The target is a DUF2513 domain-containing protein from Pseudomonas.

Target sequence: MQRDMDLMRLVVLEVEKDHQGPNDLVSYEDFESDMVIDGFTPAQVEYHLKLAVQSRLFDMPRNAGGLYIFSGLTPSGHDFADSVRDEKIWKMTKEGALKAGGFTFELLGQLAKGLVKQQIEKRTGVTL

Starting nanobody, numbered sequentially along the chain: QVQLVESGGGLVRPGGSLRLSCAASGSSISKYQLGWYRQAPGKQRELVARIIGDSFTEYADSVKGRFTISRDNAKNAVYLQMNSLKPEDTAVYYCNAQHSSKLSENYWGQGTQVTVSS

Computed backbone of the complex, before any changes:
């Protein structure tokens, strides 16, 4: 199954949205209902949730017989979510990563930071 | 929307046992994390036990080995078996259902009193 970076983005943002308090646990088991993302199959969603776990984007991950439980996002998970949340920045970041020959979370973070800096400088006239 | 009703509270001597039941209605509890919380007078409500899915459980350190949470999705119910009860277990016990991924869907029962006294 091929990694889709649009789906990586949507999965991480959904977990961020679902997790609200410091003592909360979010859990997902039935991908026909627990996390449904338009344009992607339940198998694709589960696969990308697993990739996000392996990439250390979710805090204290547990799996019990197909039940996924998280304490929210890690600091790296928040950095990723922040980098990709704005759709305009995400579109530009994705285009930049394709021109650079691929995707890593480090590359995406660096591209998104550069694009945000550029937008702030354009809007405020302040050189960062 | 989920309504929760606790039962099984009462007065028991130290070392005794009680079984709390929580009956849910309005929706199936299968998509919910289920828990028991307690609040003693002048104290904050604290987690006693939580069950997520069929088998993932958490317990407060003070009740480990003495209390067992379980769920029965077919009966739309959650239980707390409380053994070796101590005076410090005296509190109002609340049933909680929180949706596993829509955490703002969070429901509480009215509570049942447990009193452990000579």
């Amino acid at each position: 199954m091929q990694r889709d970076m649009d789906l990586m983005r949507l999965v991480v943002l959904e977990v961020e949205k679902d997790h609200q308090g410091p003592n909360d646990l979010v859990s997902y088991e039935d991908f026909e209902s627990d996390m449904v993302i338009d344009g992607f199959t339940p198998a694709q969603v589960e696969y990308h949730l697993k990739l996000a776990v392996q990439s250390r984007l979710f805090d204290m991950p547990r799996n019990a017989g197909g039940l996924y439980i998280f304490s929210g996002l890690t600091p790296s998970g928040h950095d990723f979510a922040d980098s990709v949340r704005d759709e305009k920045i995400w579109k530009m970041t994705k285009e930049g990563a394709l021109k650079a020959g691929g995707f890593t979370f480090e590359l995406l973070g660096q591209l998104a930071k550069g694009l945000v800096k550029q937008q702030i400088e354009k809007r405020t006239g302040v050189t960062l | 929307q989920v309504q929760l009703v606790e039962s099984g509270g009462g007065l028991v001597r130290p070392g005794g046992s009680l079984r709390l039941s929580c009956a849910a209605s309005g929706s199936s509890i299968s998509k919910y994390q289920l828990g028991w919380y307690r609040q003693a007078p002048g104290k904050q409500r604290e987690l006693v036990a939580r069950i997520i899915g069929d088998s993932f459980t958490e317990y407060a350190d003070s009740v480990k080995g003495r209390f067992t949470i379980s769920r029965d999705n077919a009966k739309n119910a959650v239980y707390l078996q409380m053994n070796s009860l101590k005076p410090e277990d005296t509190a109002v016990y609340y049933c909680n259902a929180q949706h596993s991924s829509k955490l703002s869907e969070n429901y509480w029962g009215q509570g049942t009193q447990v009193t452990v006294s000579s």

All structures and binding effects described here were computed, and none were measured.

## Round 1: position 101

Per the model, S to N at position 101 in CDR3 probably enhanced recognition of the target greatly. Serine had packed only against the target's Y28. Asparagine kept that contact, took over packing on D18 from binder L103, and hydrogen-bonded to the backbone of target S27, plausibly thanks to its longer reach. N101 was carried forward.

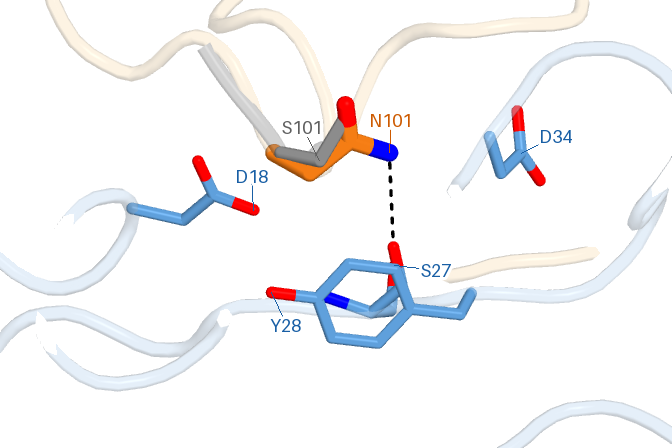
S to N at position 101 beside target D18, S27 and Y28, with the old side chain gray, the new one orange and target residues blue. In every panel, a dashed line is a polar contact in that particular model; the text goes by what most predictions agree on, which may be fewer bonds.

## Round 2: position 103

With L to G at position 103 in CDR3, predicted affinity held about steady. Leucine's packing on target Q20, D24 and V26 gave way to a backbone hydrogen bond with D18. Binder Q33 also gained packing on target L25, and binder Q98 a hydrogen bond to D24, perhaps offsetting the loss. The best design so far kept L103.

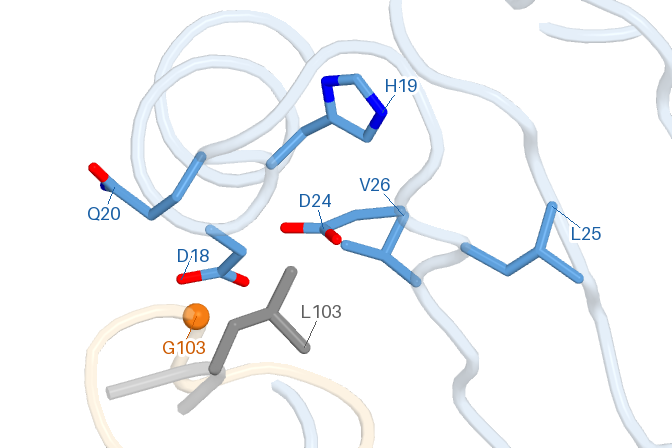
L to G at position 103, with target D18, Q20, D24 and V26.

## Round 3: positions 101 and 104

N to S at position 101, with S to A at position 104, was predicted to be very unfavorable for binding. Serine again touched only target Y28, while position 104 lost a marginal contact with Q20. Given round 1, undoing N101 could account for the drop by itself. Neither replacement was kept.

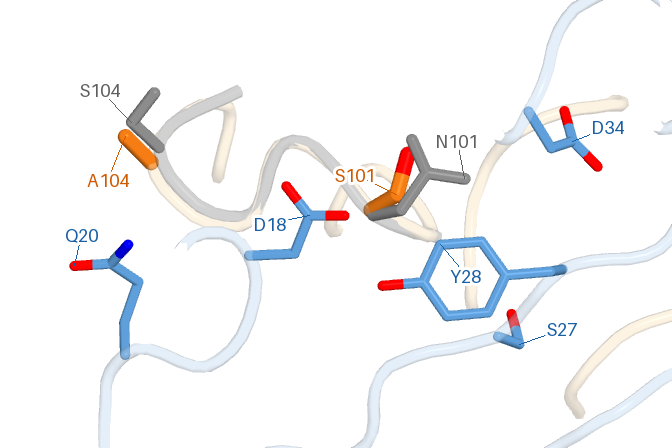
N to S at position 101 and S to A at position 104, with target Q20, S27 and Y28.

## Round 4: positions 101 and 104

In the model, N to L at position 101 plus S to V at position 104 probably impaired recognition severely. Leucine packed on target Y28 and D34 but could not hydrogen-bond to S27, and valine made no lasting contact. Binder S100 lost its packing on S27, and binder D54 came near the like-charged target E29. The causes could not be separated, and both replacements were dropped.

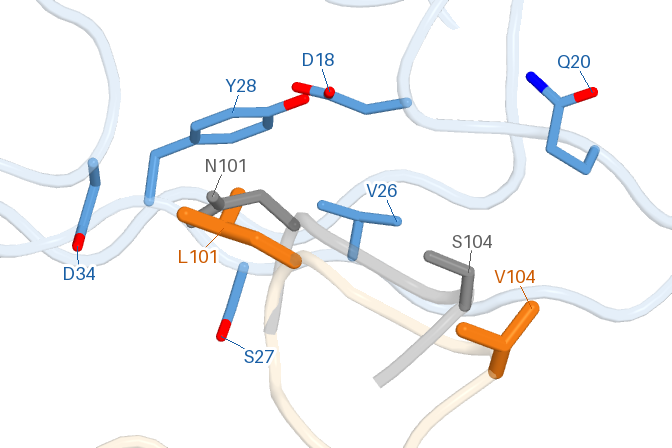
N to L at position 101 and S to V at position 104, with target Q20, S27, Y28 and D34.

## Round 5: position 101

After N to A at position 101, computed affinity fell sharply. Alanine retained only the contact with target Y28, although binder L103 regained D18. Every residue tried here touched Y28, so asparagine's advantage probably lay in its hydrogen bond to the target's S27 backbone. N101 stayed.

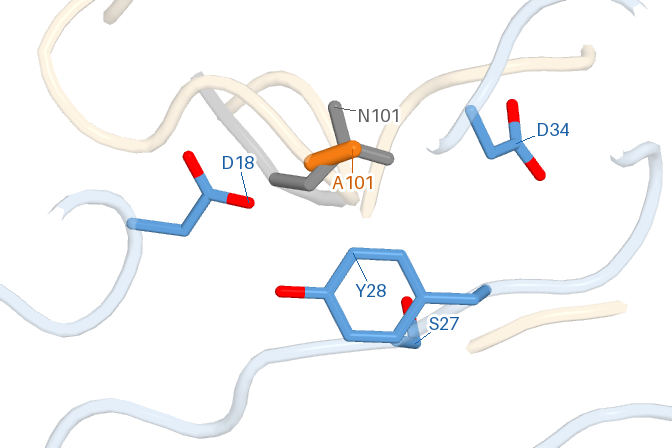
N to A at position 101, with target D18, S27 and Y28.

## Round 6: position 52

I to Y at position 52 in CDR2 was strongly unfavorable for predicted binding. Isoleucine had rested on the target's hydrophobic L67 and I69, whereas the variant could not be placed reliably on the target. The aromatic ring may have been too bulky, and I52 was retained.

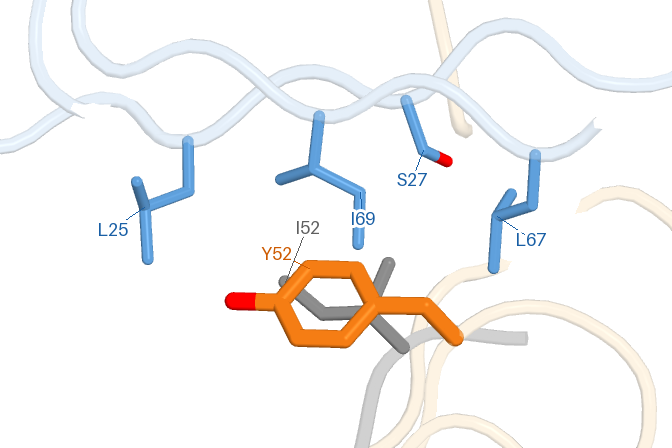
I to Y at position 52, with target L25, L67 and I69.

## Round 7: position 52

According to the model, I to Q at position 52 probably damaged recognition badly. No dependable binding arrangement emerged. A polar amide would be a poor partner for target L67 and I69, suggesting that chemistry mattered here as well as size. The replacement was discarded.

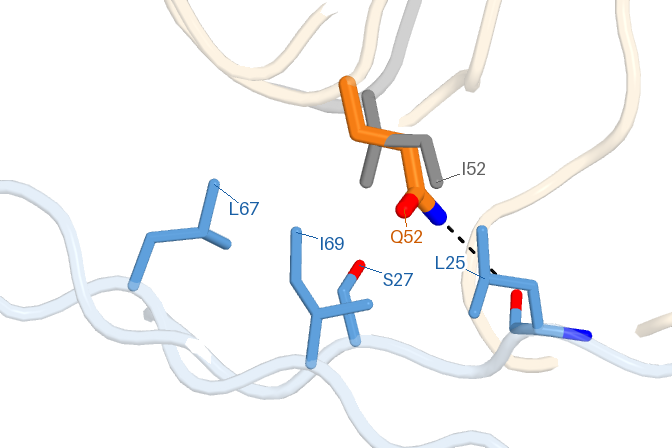
Position 52 changed from I to Q, near target L25, L67 and I69.

## Round 8: position 33

With Q to W at position 33 in CDR1, expected affinity fell steeply. Glutamine had hydrogen-bonded to the backbone of target L25, and the variant's placement was uncertain. A large, rigid indole probably could not reproduce that bond in the available space. Q33 remained.

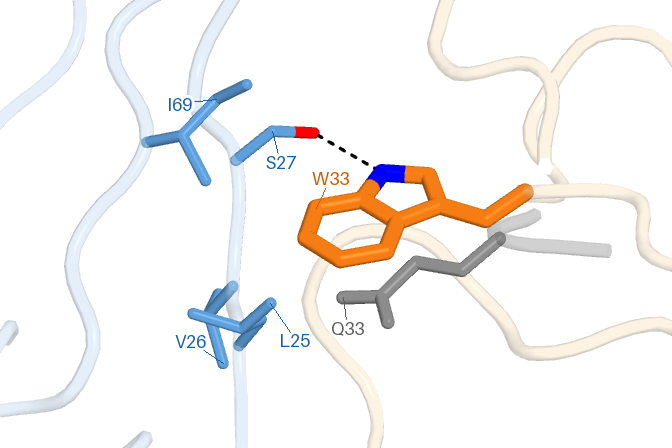
Q to W at position 33, with target L25, V26 and S27.

## Round 9: position 52

I to L at position 52 was favorable for modelled binding. The side chain kept target I69 and shifted from L67 to L25, while binder R50 gained a hydrogen bond to the target's N23 backbone. Binder S100 lost a hydrogen bond to S27, and binder N101 its packing on D18. Leucine's different branching may have fitted better while preserving hydrophobicity. This became the best design so far.

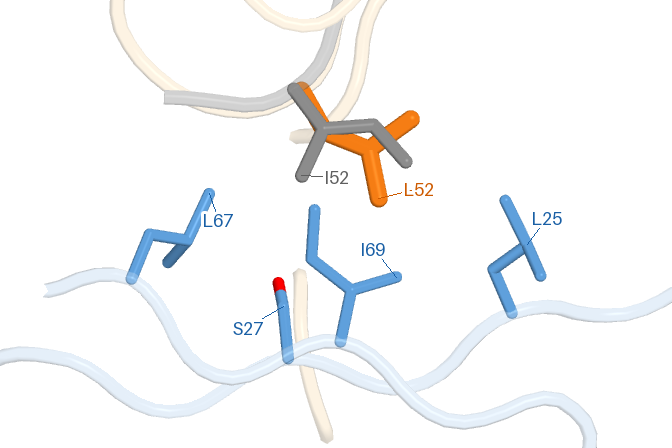
I to L at position 52, with target L25, L67 and I69.

## Round 10: positions 54 and 103

Per the model, D to S at position 54 in CDR2, together with L to N at position 103, probably enhanced recognition. Neither residue at 54 made lasting target contact. Where leucine had only packed on target Q20, D24 and V26, asparagine packed on D18, H19 and Q20 and hydrogen-bonded to the backbones of D18 and L25. Binder Q98 gained a hydrogen bond to target D24, while binder N101 and S104 gained packing on D34 and Q20, respectively. The amide seemed suited to this polar patch, though neither replacement was tested alone. Both were carried forward.

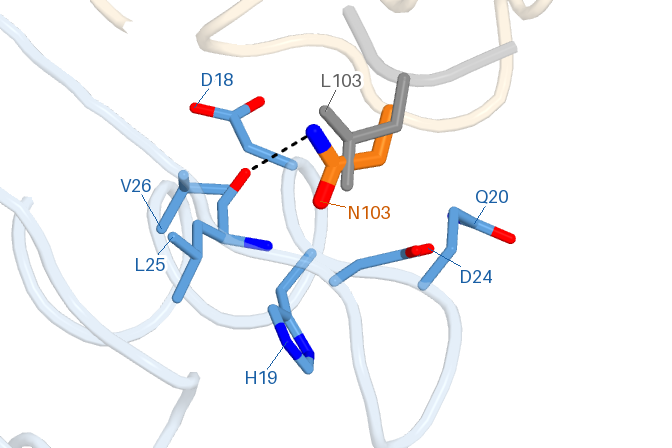
L to N at position 103, with target D18, H19, Q20 and L25.

## Round 11: position 33

When Q to W at position 33 was applied to the updated design, predicted affinity dropped steeply. Glutamine's bond to the target's L25 backbone was again sacrificed, and no credible complex resulted. The intervening replacements had apparently made no room for tryptophan, so Q33 stayed.

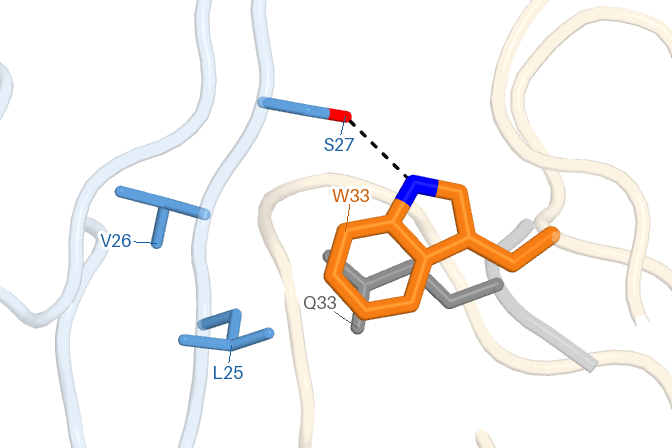
Position 33 changed from Q to W, beside target L25, V26 and S27.

## Round 12: positions 31 and 103

K to Y at position 31 in CDR1, with N to I at position 103, was computed to be highly unfavorable for binding. Lysine had formed salt bridges with target D30 and D34 and a hydrogen bond to S33. The pair removed both that positive charge and the amide at 103, leaving no trustworthy pose. Either loss could have been responsible, and neither replacement was kept.

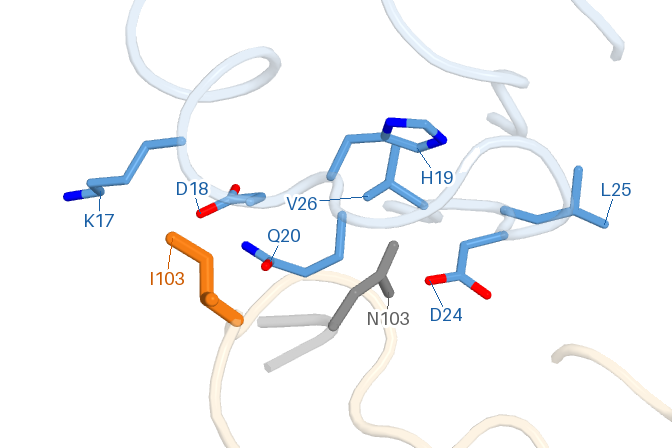
N to I at position 103, laid onto the earlier design's pose, with target D18, H19, Q20 and L25.

## Round 13: positions 52 and 103

In the model, L to Q at position 52 plus N to I at position 103 probably impaired recognition greatly. The variant could not be positioned with confidence. It exchanged a hydrophobic partner of target L25 and I69 for a polar one, and did the reverse beside D18. Glutamine at 52 had been damaging alone in round 7, so isoleucine's share remained unknown. Both were dropped.

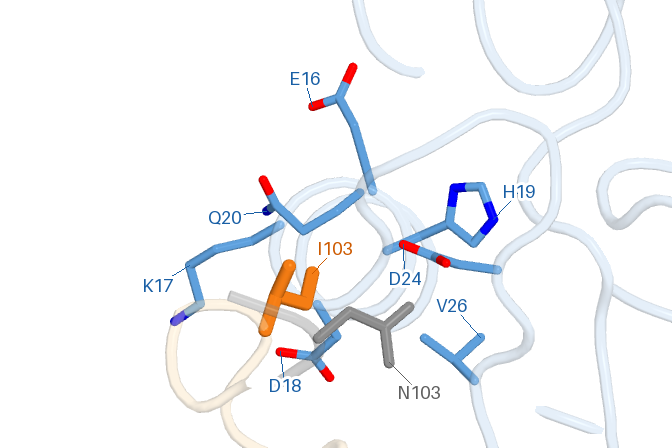
The variant laid onto the earlier design's pose, showing N to I at position 103 near target D18, H19 and Q20.

## Round 14: position 103

Following N to S at position 103, modelled affinity fell sharply. Serine hydrogen-bonded to target D24 and the D18 and Q20 backbones, but lacked asparagine's bond to L25. Binder R50 and N101 also lost their bonds to the target's N23 and S27 backbones. The new local bonds may have come at the expense of the wider fit, and N103 was retained.

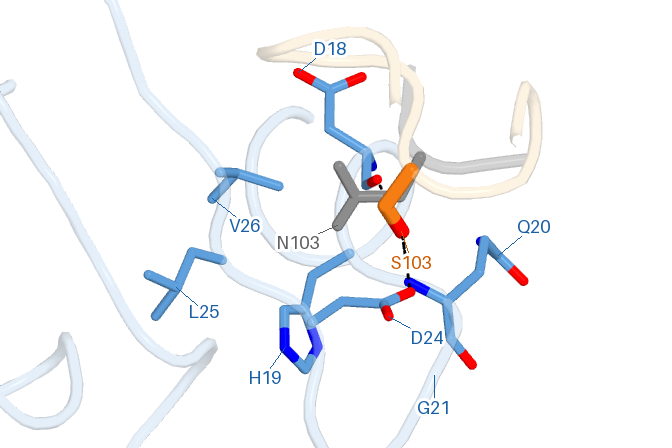
N to S at position 103, with target D18, Q20, D24 and L25.

## Round 15: position 58

E to R at position 58 in CDR2 was very unfavorable for predicted binding. Glutamate had formed a salt bridge with target R62. Arginine instead packed on target L25, while binder R50 lost its contacts with L25 and N23. Reversing the charge probably cost the ion pair and displaced a useful neighbor. E58 stayed.

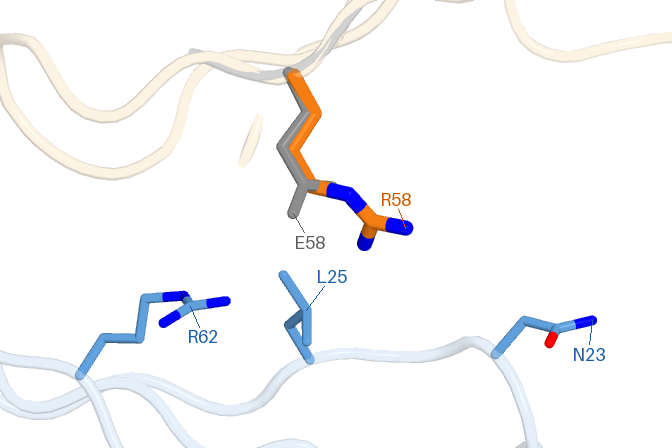
E to R at position 58, with target N23, L25 and R62.

## Round 16: position 103

Per the model, N to A at position 103 probably impaired recognition. Alanine only packed on target Q20, losing asparagine's bonds to D18 and L25. Binder S104 lost its packing on Q20, although binder S100 and N101 regained contacts with S27 and D18. The contacts did not readily explain why alanine cost less than serine. The replacement was not adopted.

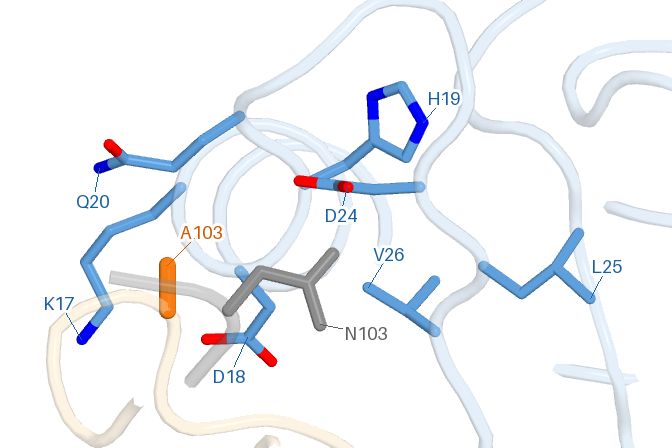
N to A at position 103, with target D18, H19, Q20 and L25.

## The resulting design

The best design overall came from round 10 and carried L52, S54, N101 and N103. Its interface was modelled confidently, and its predicted binding was far better than the starting nanobody's.

Final sequence: QVQLVESGGGLVRPGGSLRLSCAASGSSISKYQLGWYRQAPGKQRELVARILGSSFTEYADSVKGRFTISRDNAKNAVYLQMNSLKPEDTAVYYCNAQHSNKNSENYWGQGTQVTVSS

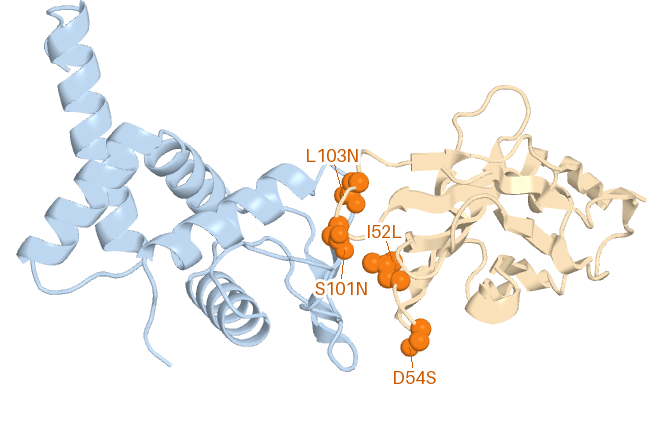
The whole final complex, with the target pale blue, the binder pale orange and side chains that differ from the start as orange spheres.

## What the predictions favored

The predictions favored a binder that hydrogen-bonded to the target's backbone: Q33 and N103 to L25, S100 and N101 to S27, N103 to D18, and R50 to N23. Beside these bonds, binder L52 and F56 covered the hydrophobic area around target I69, with leucine preferred at 52. Complementary charges completed the interface, with binder K31 facing target D30 and D34 and binder E58 facing R62, although K31 was never varied alone.

The models argued against tryptophan at binder position 33, tyrosine or glutamine at 52, and arginine at 58. They also disfavored shrinking either asparagine, at 101 or 103, to serine or alanine, even where the smaller residue formed new hydrogen bonds.